Tuning a nanobody against a peptidase A2 domain

The target is a peptidase A2 domain-containing protein from an unclassified member of candidate division NC10.

Target sequence: MGTFSVAVTVAHPTEPGSTARLELLVDTGATISFVPADVLANLGIEPRWAEREFETASGAVIRRRVGVASLAVDGHETITPVVFGEPGDAKVLGAVALDSLGLVVDPIARRLIPRRFLALREFLTLR

Starting nanobody, numbered sequentially along the chain: QVQLQESGGGLVQAGGSLRLSCAASGNDVSLVRNGWYRQAPGKEREFVAAINASGITKYADSVKGRFTISRDNAKNTVYLQMNSLKPEDTAVYYCASALPEYWGQGTQVTVSS

This is the structural model for those sequences.
Amino acid sequence: MGTFSVAVTVAHPTEPGSTARLELLVDTGATISFVPADVLANLGIEPRWAEREFETASGAVIRRRVGVASLAVDGHETITPVVFGEPGDAKVLGAVALDSLGLVVDPIARRLIPRRFLALREFLTLR
Amino acid sequence: QVQLQESGGGLVQAGGSLRLSCAASGNDVSLVRNGWYRQAPGKEREFVAAINASGITKYADSVKGRFTISRDNAKNTVYLQMNSLKPEDTAVYYCASALPEYWGQGTQVTVSS
């Protein structure tokens, strides 16, 4: 699949302070974003829900905890659920986060663009 | 794309006041967390104040009651009102946007005793 990564800034959802910046693979097939658990812990983010099951690309079922974080990408910001990823898990920016950020994938340019620009792009290419 | 420009710094006597401004372009300050940080010579950059998209504010303990962060969404500008200034407030003050993801170039504040 033609995938790409973006730089994402991660922060505590309510407390200003330190941030973490890391590369996440843009993956619209993943519902919830996966961020390394140690990154989240260092930001003071704690799990908020019981473990949830996730199916990996190989079809394996894994169990991970979920919390809430602030994410920023290209000047867009949201508060969104994040999975506490374990070593070996993919680090992904998922569909819920992308929708909440108002961003969509431009598969030609392999980058994220605002949703309103996607509609304009489709109009221009249909001419 | 996002650009931040600070202004309003300068030299002031202890007990005085200054108002810093941060004009933003390339984003909408009403949709992101914005803040002010400062760095004194030889020290690490430290948090001063933040305002989130909902307008909720947070302050470092060292400035609570003296500093006020605010924003003007129509001007896409964030402010830091600094009252009762002390020599230990001397630093370069940086505007920050989107958690922060972006930083201004800084404005010097010098408080003489």

All structures and binding effects here are computed rather than measured, and they may be mistaken.

The first step is A98I, and the nanobody carrying it is predicted to bind far less well than the starting design, our initial template. Ala98, in CDR3, only grazes the target's Ala72, Gly75 and Glu77. With isoleucine there, no reliable binding pose emerges. A light contact can look like room to grow, but this space may be too tight for a branched side chain.

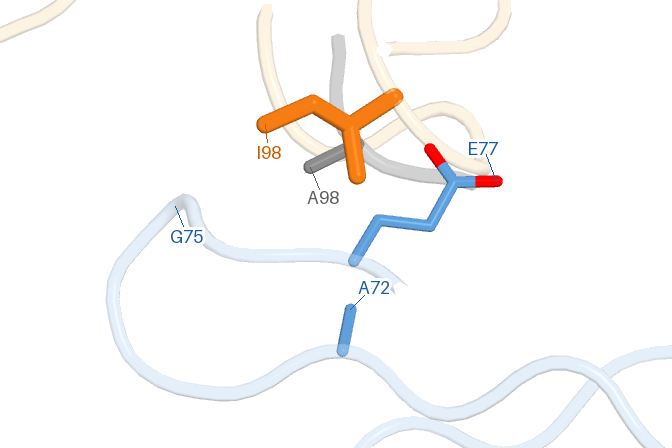
A98I beside the target's Ala72, Gly75 and Glu77, with the old side chain in gray, the new one in orange and target residues in blue. Each close-up shows one of several predicted models, with close polar atoms joined by dashes; the discussion ignores those that don't recur across predictions.

Next is R33Y, whose predicted affinity trails the template's by a wide margin. Arg33, in CDR1, hydrogen bonds to the backbone of the target's His12 and Pro13, while its own backbone bonds to the target's Glu77. The tyrosine variant has no convincing placement. Arginine is long and flexible, with several hydrogen bond donors suited to backbone carbonyls, and a rigid ring with one hydroxyl probably cannot stand in for it.

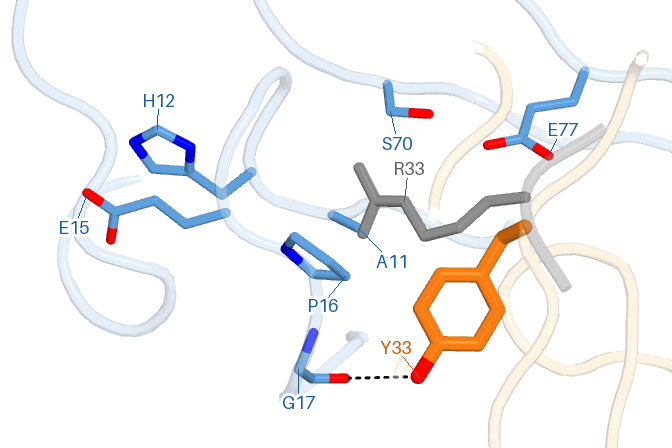
R33Y among the target's Ala11, His12, Glu15, Pro16, Gly17, Ser70 and Glu77.

For N52Y, the predicted result is essentially no change in binding. Asn52, in CDR2, has no lasting contact with the target. Tyrosine reaches the target's Thr14, resting against it and hydrogen bonding to its backbone, but the nanobody's Ala50 loses touch with the target's Pro16. The new contacts apparently bring no net benefit, and the template keeps Asn52.

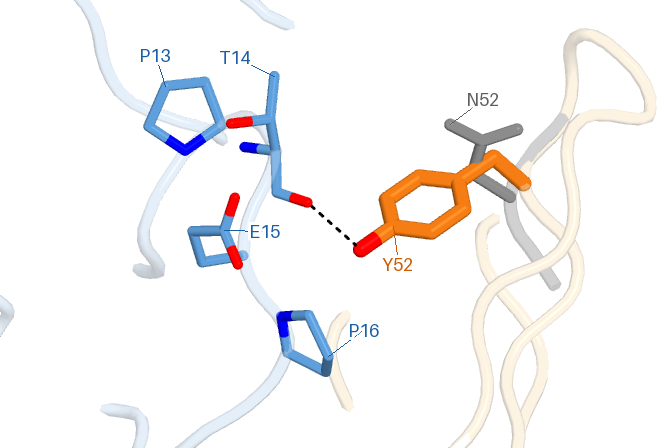
N52Y next to the target's Pro13, Thr14, Glu15 and Pro16.

Placed in the template, V32K appears strongly unfavorable to predicted binding. Val32, in CDR1, lies against the target's Glu77. A lysine might be expected to pair with that acid, yet the variant cannot be placed on the target with confidence. Perhaps the position needs a compact side chain more than an opposite charge.

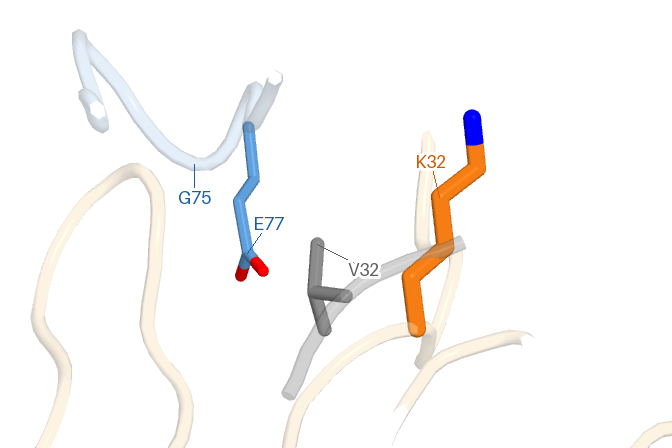
V32K laid onto the earlier design's pose, with the target's Gly75 and Glu77.

If N52L is introduced, the computed verdict is an improvement. Where the nanobody's asparagine had no stable partner, leucine settles against the target's Thr14, whose methyl group offers a small nonpolar surface. The contact between the nanobody's Ala50 and the target's Pro16 drops out, just as it did with tyrosine, so that loss cannot explain the difference between them. Simple nonpolar packing seems to suit this spot. Leu52 joins the template.

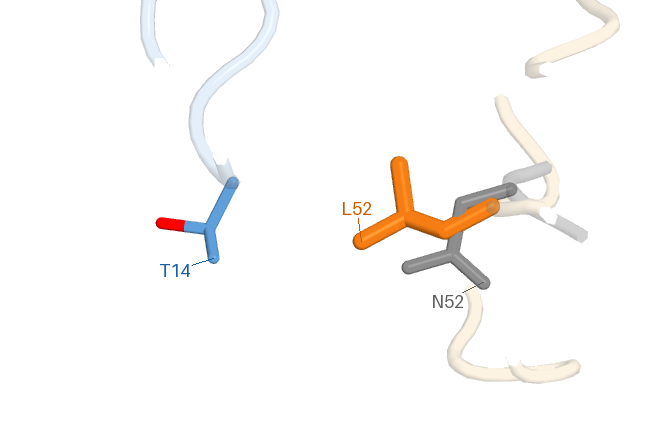
N52L with the target's Thr14.

The nanobody carrying Y102N is predicted to fall far short of this new template. Tyr102, at the end of CDR3, covers the target's Asp74 and Gly75 and hydrogen bonds to the Gly75 backbone. With asparagine, no dependable pose is found. Glycine leaves the backbone exposed for a flat ring to lie on, and a short amide likely cannot cover the same area.

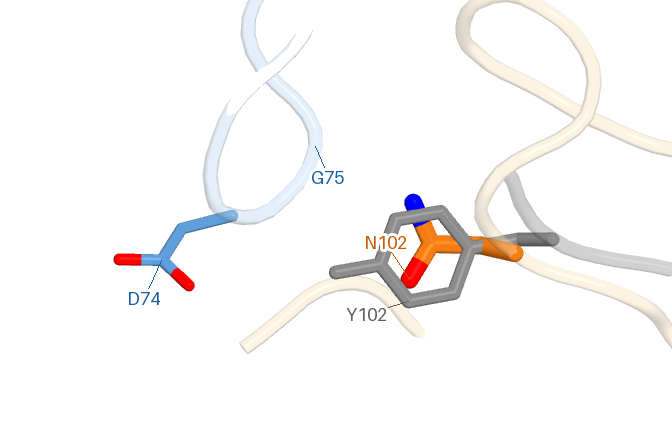
Y102N near the target's Asp74 and Gly75.

The affinity expected from Y102D is also far below the template's. The nanobody again gives up the ring that rests on the target's Asp74 and Gly75, and again has no clear binding mode. Aspartate would also put a negative charge near Asp74, though the result with neutral asparagine suggests that losing tyrosine is damaging enough.

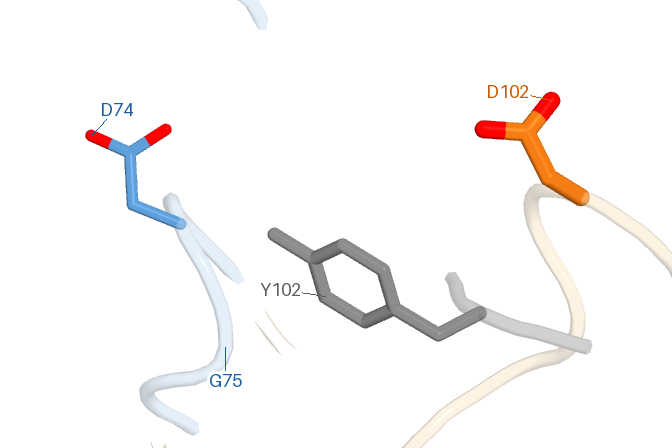
Y102D laid onto the earlier design's pose, with the target's Asp74 and Gly75.

The prediction for Y102L is a large loss. Leucine offers nonpolar bulk in place of the nanobody's tyrosine, but the complex still cannot be modelled with confidence. Taken together, the three replacements suggest that the target's Asp74 and Gly75 loop favors something particular to tyrosine, whether its flat face, its reach or its hydroxyl. Tyr102 stays.

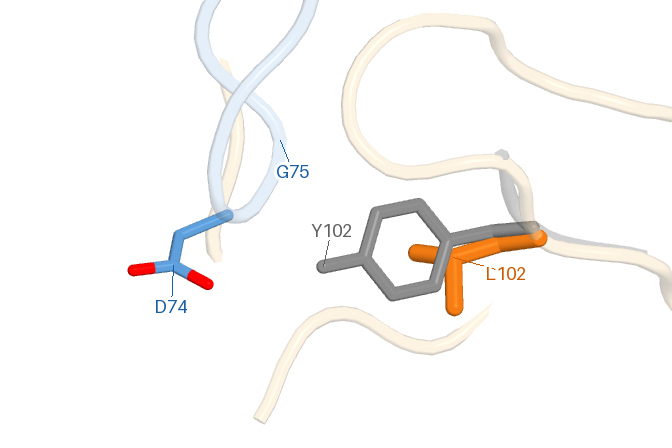
Y102L laid onto the earlier design's pose, with the target's Asp74 and Gly75.

L99M looks highly detrimental to predicted binding. Leu99, in CDR3, nestles among the target's Thr9, Ala11, Ser70, Leu71, Ala72 and Glu77, all on strands. Methionine is usually a mild replacement for leucine, but here it leaves no trustworthy pose. This patch of mostly small residues probably fits leucine's forked shape better than a longer, more flexible chain.

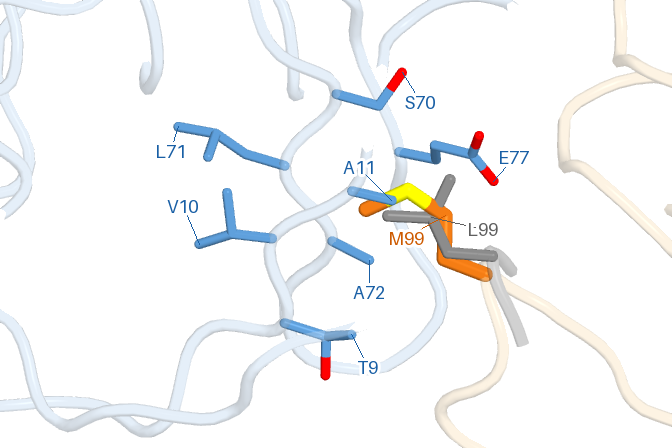
L99M among the target's Thr9, Val10, Ala11, Ser70, Leu71, Ala72 and Glu77.

If L52F and S54D are introduced together in CDR2, predicted binding improves. Phe52 lies against the target's Thr14 as leucine did, and position 54 has no consistent target contact as either serine or aspartate. Two hydrogen bonds appear elsewhere, from the nanobody's Arg33 to the target's Ser70 and from its Lys58 to the backbone of the target's Thr14. The pair may help the nanobody sit more snugly, but neither substitution can be credited alone. Both enter the template.

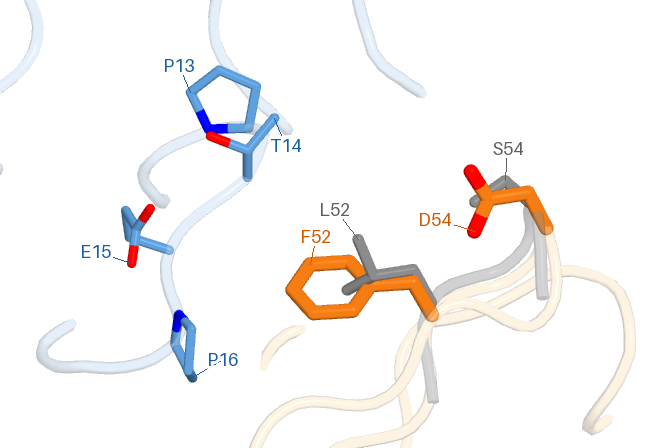
L52F and S54D beside the target's Pro13, Thr14, Glu15 and Pro16.

With P100D, the nanobody is predicted to outperform that template. Pro100, in CDR3, only brushes the target's Thr9 and Thr19, whereas aspartate makes firmer contact with Thr19. The nanobody's framework residues Tyr37 and Phe47 now reach the target's Gly17, and its Ala98 closes onto the target's Gly75, while its Glu101 gives up a hydrogen bond to the target's Asp74 backbone. Such scattered changes suggest that removing proline's rigid ring lets CDR3 and the surrounding surface settle differently, so the gain need not come from the charge. Asp100 is carried forward.

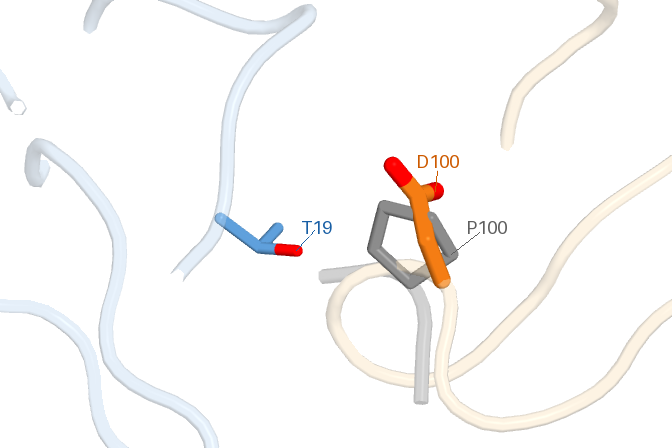
P100D with the target's Thr19.

The computed affinity with F52Y and D54S lags far behind the template's. In the template, the nanobody's Phe52 now touches both Thr14 and Pro16 of the target. Tyrosine keeps the Thr14 contact and adds a hydrogen bond to its backbone, but no longer rests on Pro16, and position 54 still has no regular partner. Meanwhile the nanobody's Arg33 loses its hydrogen bonds to the target's His12, Pro13 and Ser70, which plausibly outweighs the new bond. Tyrosine at 52 was harmless in an earlier setting, and the two substitutions arrive together, so the hydroxyl alone cannot be blamed.

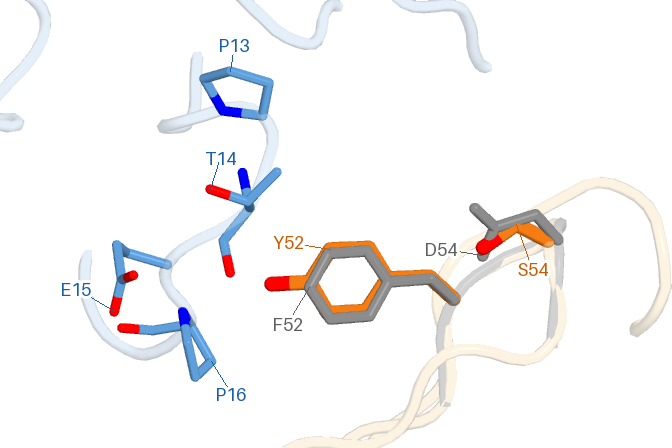
F52Y and D54S next to the target's Pro13, Thr14, Glu15 and Pro16.

For V32A with L99I, the forecast is a steep loss of binding. Alanine trims the nanobody side chain that meets the target's Glu77, and isoleucine moves the branch point of the one seated on the strands around the target's Ala11 and Leu71. No credible pose results. Either change could be responsible, and since both residues touch Glu77, they may weaken the same region.

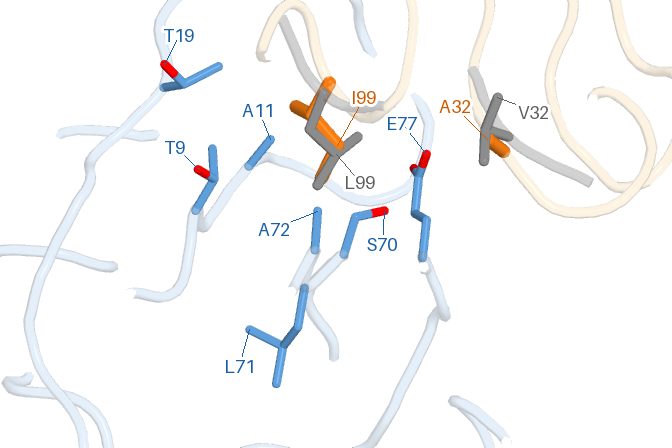
V32A and L99I with the target's Thr9, Ala11, Thr19, Ser70, Leu71, Ala72 and Glu77.

In the model, L31I proves very unfavorable to binding. Leu31, in CDR1, makes only glancing contact with the target's Glu77, yet its isomer leaves the nanobody without a well-defined pose. The contacts do not explain this. One possibility is that branching close to the backbone disturbs the loop that presents the nanobody's Val32 and Arg33.

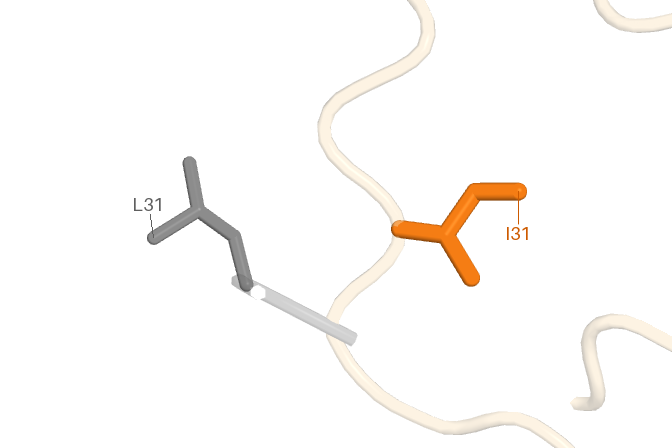
L31I laid onto the earlier design's pose, with no target residue close enough to be drawn.

If V32I and R33N go in together, the predicted verdict is severe impairment. Isoleucine enlarges the nanobody's contact residue at the target's Glu77, while asparagine is probably too short to bridge the target's His12, Pro13 and Ser70 as arginine does. The variant finds no secure placement. Losing arginine is a natural suspect given R33Y, but this step cannot tell us whether Ile32 would be tolerated alone.

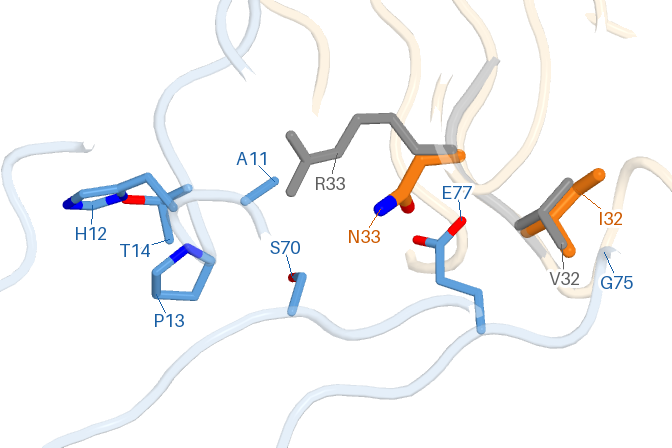
V32I and R33N laid onto the earlier design's pose, with the target's Ala11, His12, Pro13, Thr14, Ser70, Gly75 and Glu77.

The nanobody carrying L31R and A98M is expected to bind much more weakly than the template. Arg31 only skims the target's Glu77, as leucine did, and forms no salt bridge. Met98 keeps alanine's contact with the target's Gly75 and extends to His76. However, the nanobody's Glu101 loses its contact with the target's Ala72 and its hydrogen bond to the Gly75 backbone, and its Tyr102 lifts off Gly75. Extra bulk at 98 may push these neighbors away, which would fit A98I, though a contribution from Arg31 cannot be excluded.

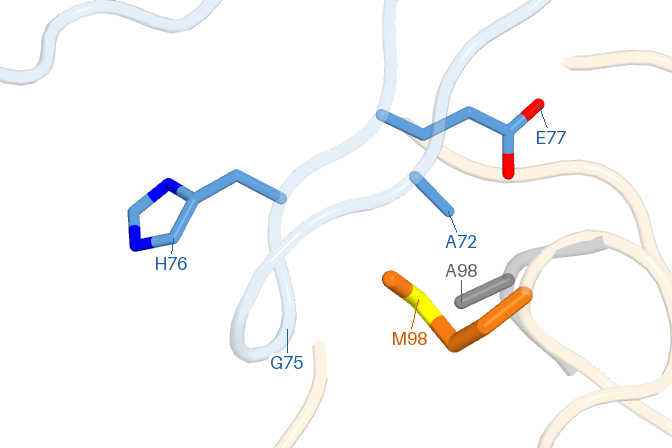
A98M with the target's Ala72, Gly75, His76 and Glu77.

The predicted affinity with R33S falls well below the template's, by a large margin. Serine can form hydrogen bonds, but it lacks the length with which the nanobody's arginine links the target's His12, Pro13 and Ser70, and no reliable pose is obtained. With both a large ring and a small polar group faring badly here, arginine's combination of reach and donors seems to be what matters.

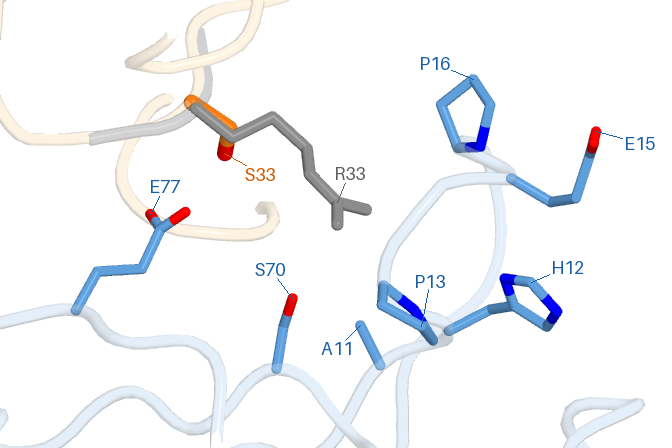
R33S laid onto the earlier design's pose, with the target's Ala11, His12, Pro13, Glu15, Pro16, Ser70 and Glu77.

The best design overall is the template established by P100D, which differs from the start by N52F, S54D and P100D. It has a confidently modelled interface and is predicted to bind far better than the starting nanobody.

Its sequence is: QVQLQESGGGLVQAGGSLRLSCAASGNDVSLVRNGWYRQAPGKEREFVAAIFADGITKYADSVKGRFTISRDNAKNTVYLQMNSLKPEDTAVYYCASALDEYWGQGTQVTVSS

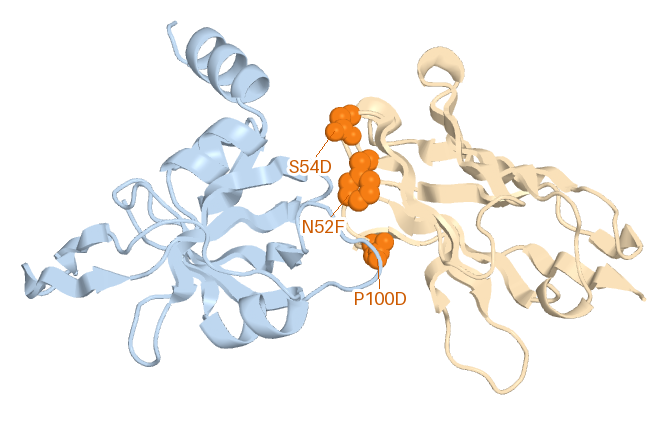
The whole final complex, with the target in pale blue, the nanobody in pale orange and the side chains that differ from the start as orange spheres.

For this target, the predictions favor a closely fitted core in CDR1 and CDR3. The nanobody's position 33 wants arginine, to reach the target's His12 and Pro13 backbone and Ser70. Position 99 wants leucine on the target's strands, and position 102 wants tyrosine over the target's Asp74 and Gly75. Around them, the modelled preference is for a compact valine at 32, a small alanine at 98 and the original leucine at 31. The nanobody's Glu101, never varied, adds a salt bridge to the target's Arg21 and hydrogen bonds to Thr9 and the Gly75 backbone.

The predicted gains lie around the target's loop from Thr14 to Thr19. They favor a nonpolar side chain at the nanobody's position 52, best as phenylalanine accompanied by Asp54, and aspartate over proline at 100. The nanobody's Tyr37, Phe47 and Ala50 cover the target's Pro16 and Gly17, and its Lys58 pairs with the target's Glu15. The predictions argue against adding bulk at 98, placing positive charges at 31 or 32 just because the target's Glu77 is near, and accepting a new hydrogen bond at the expense of those made by the nanobody's Arg33. Even swaps that look conservative, such as L99M and L31I, are predicted to be costly here.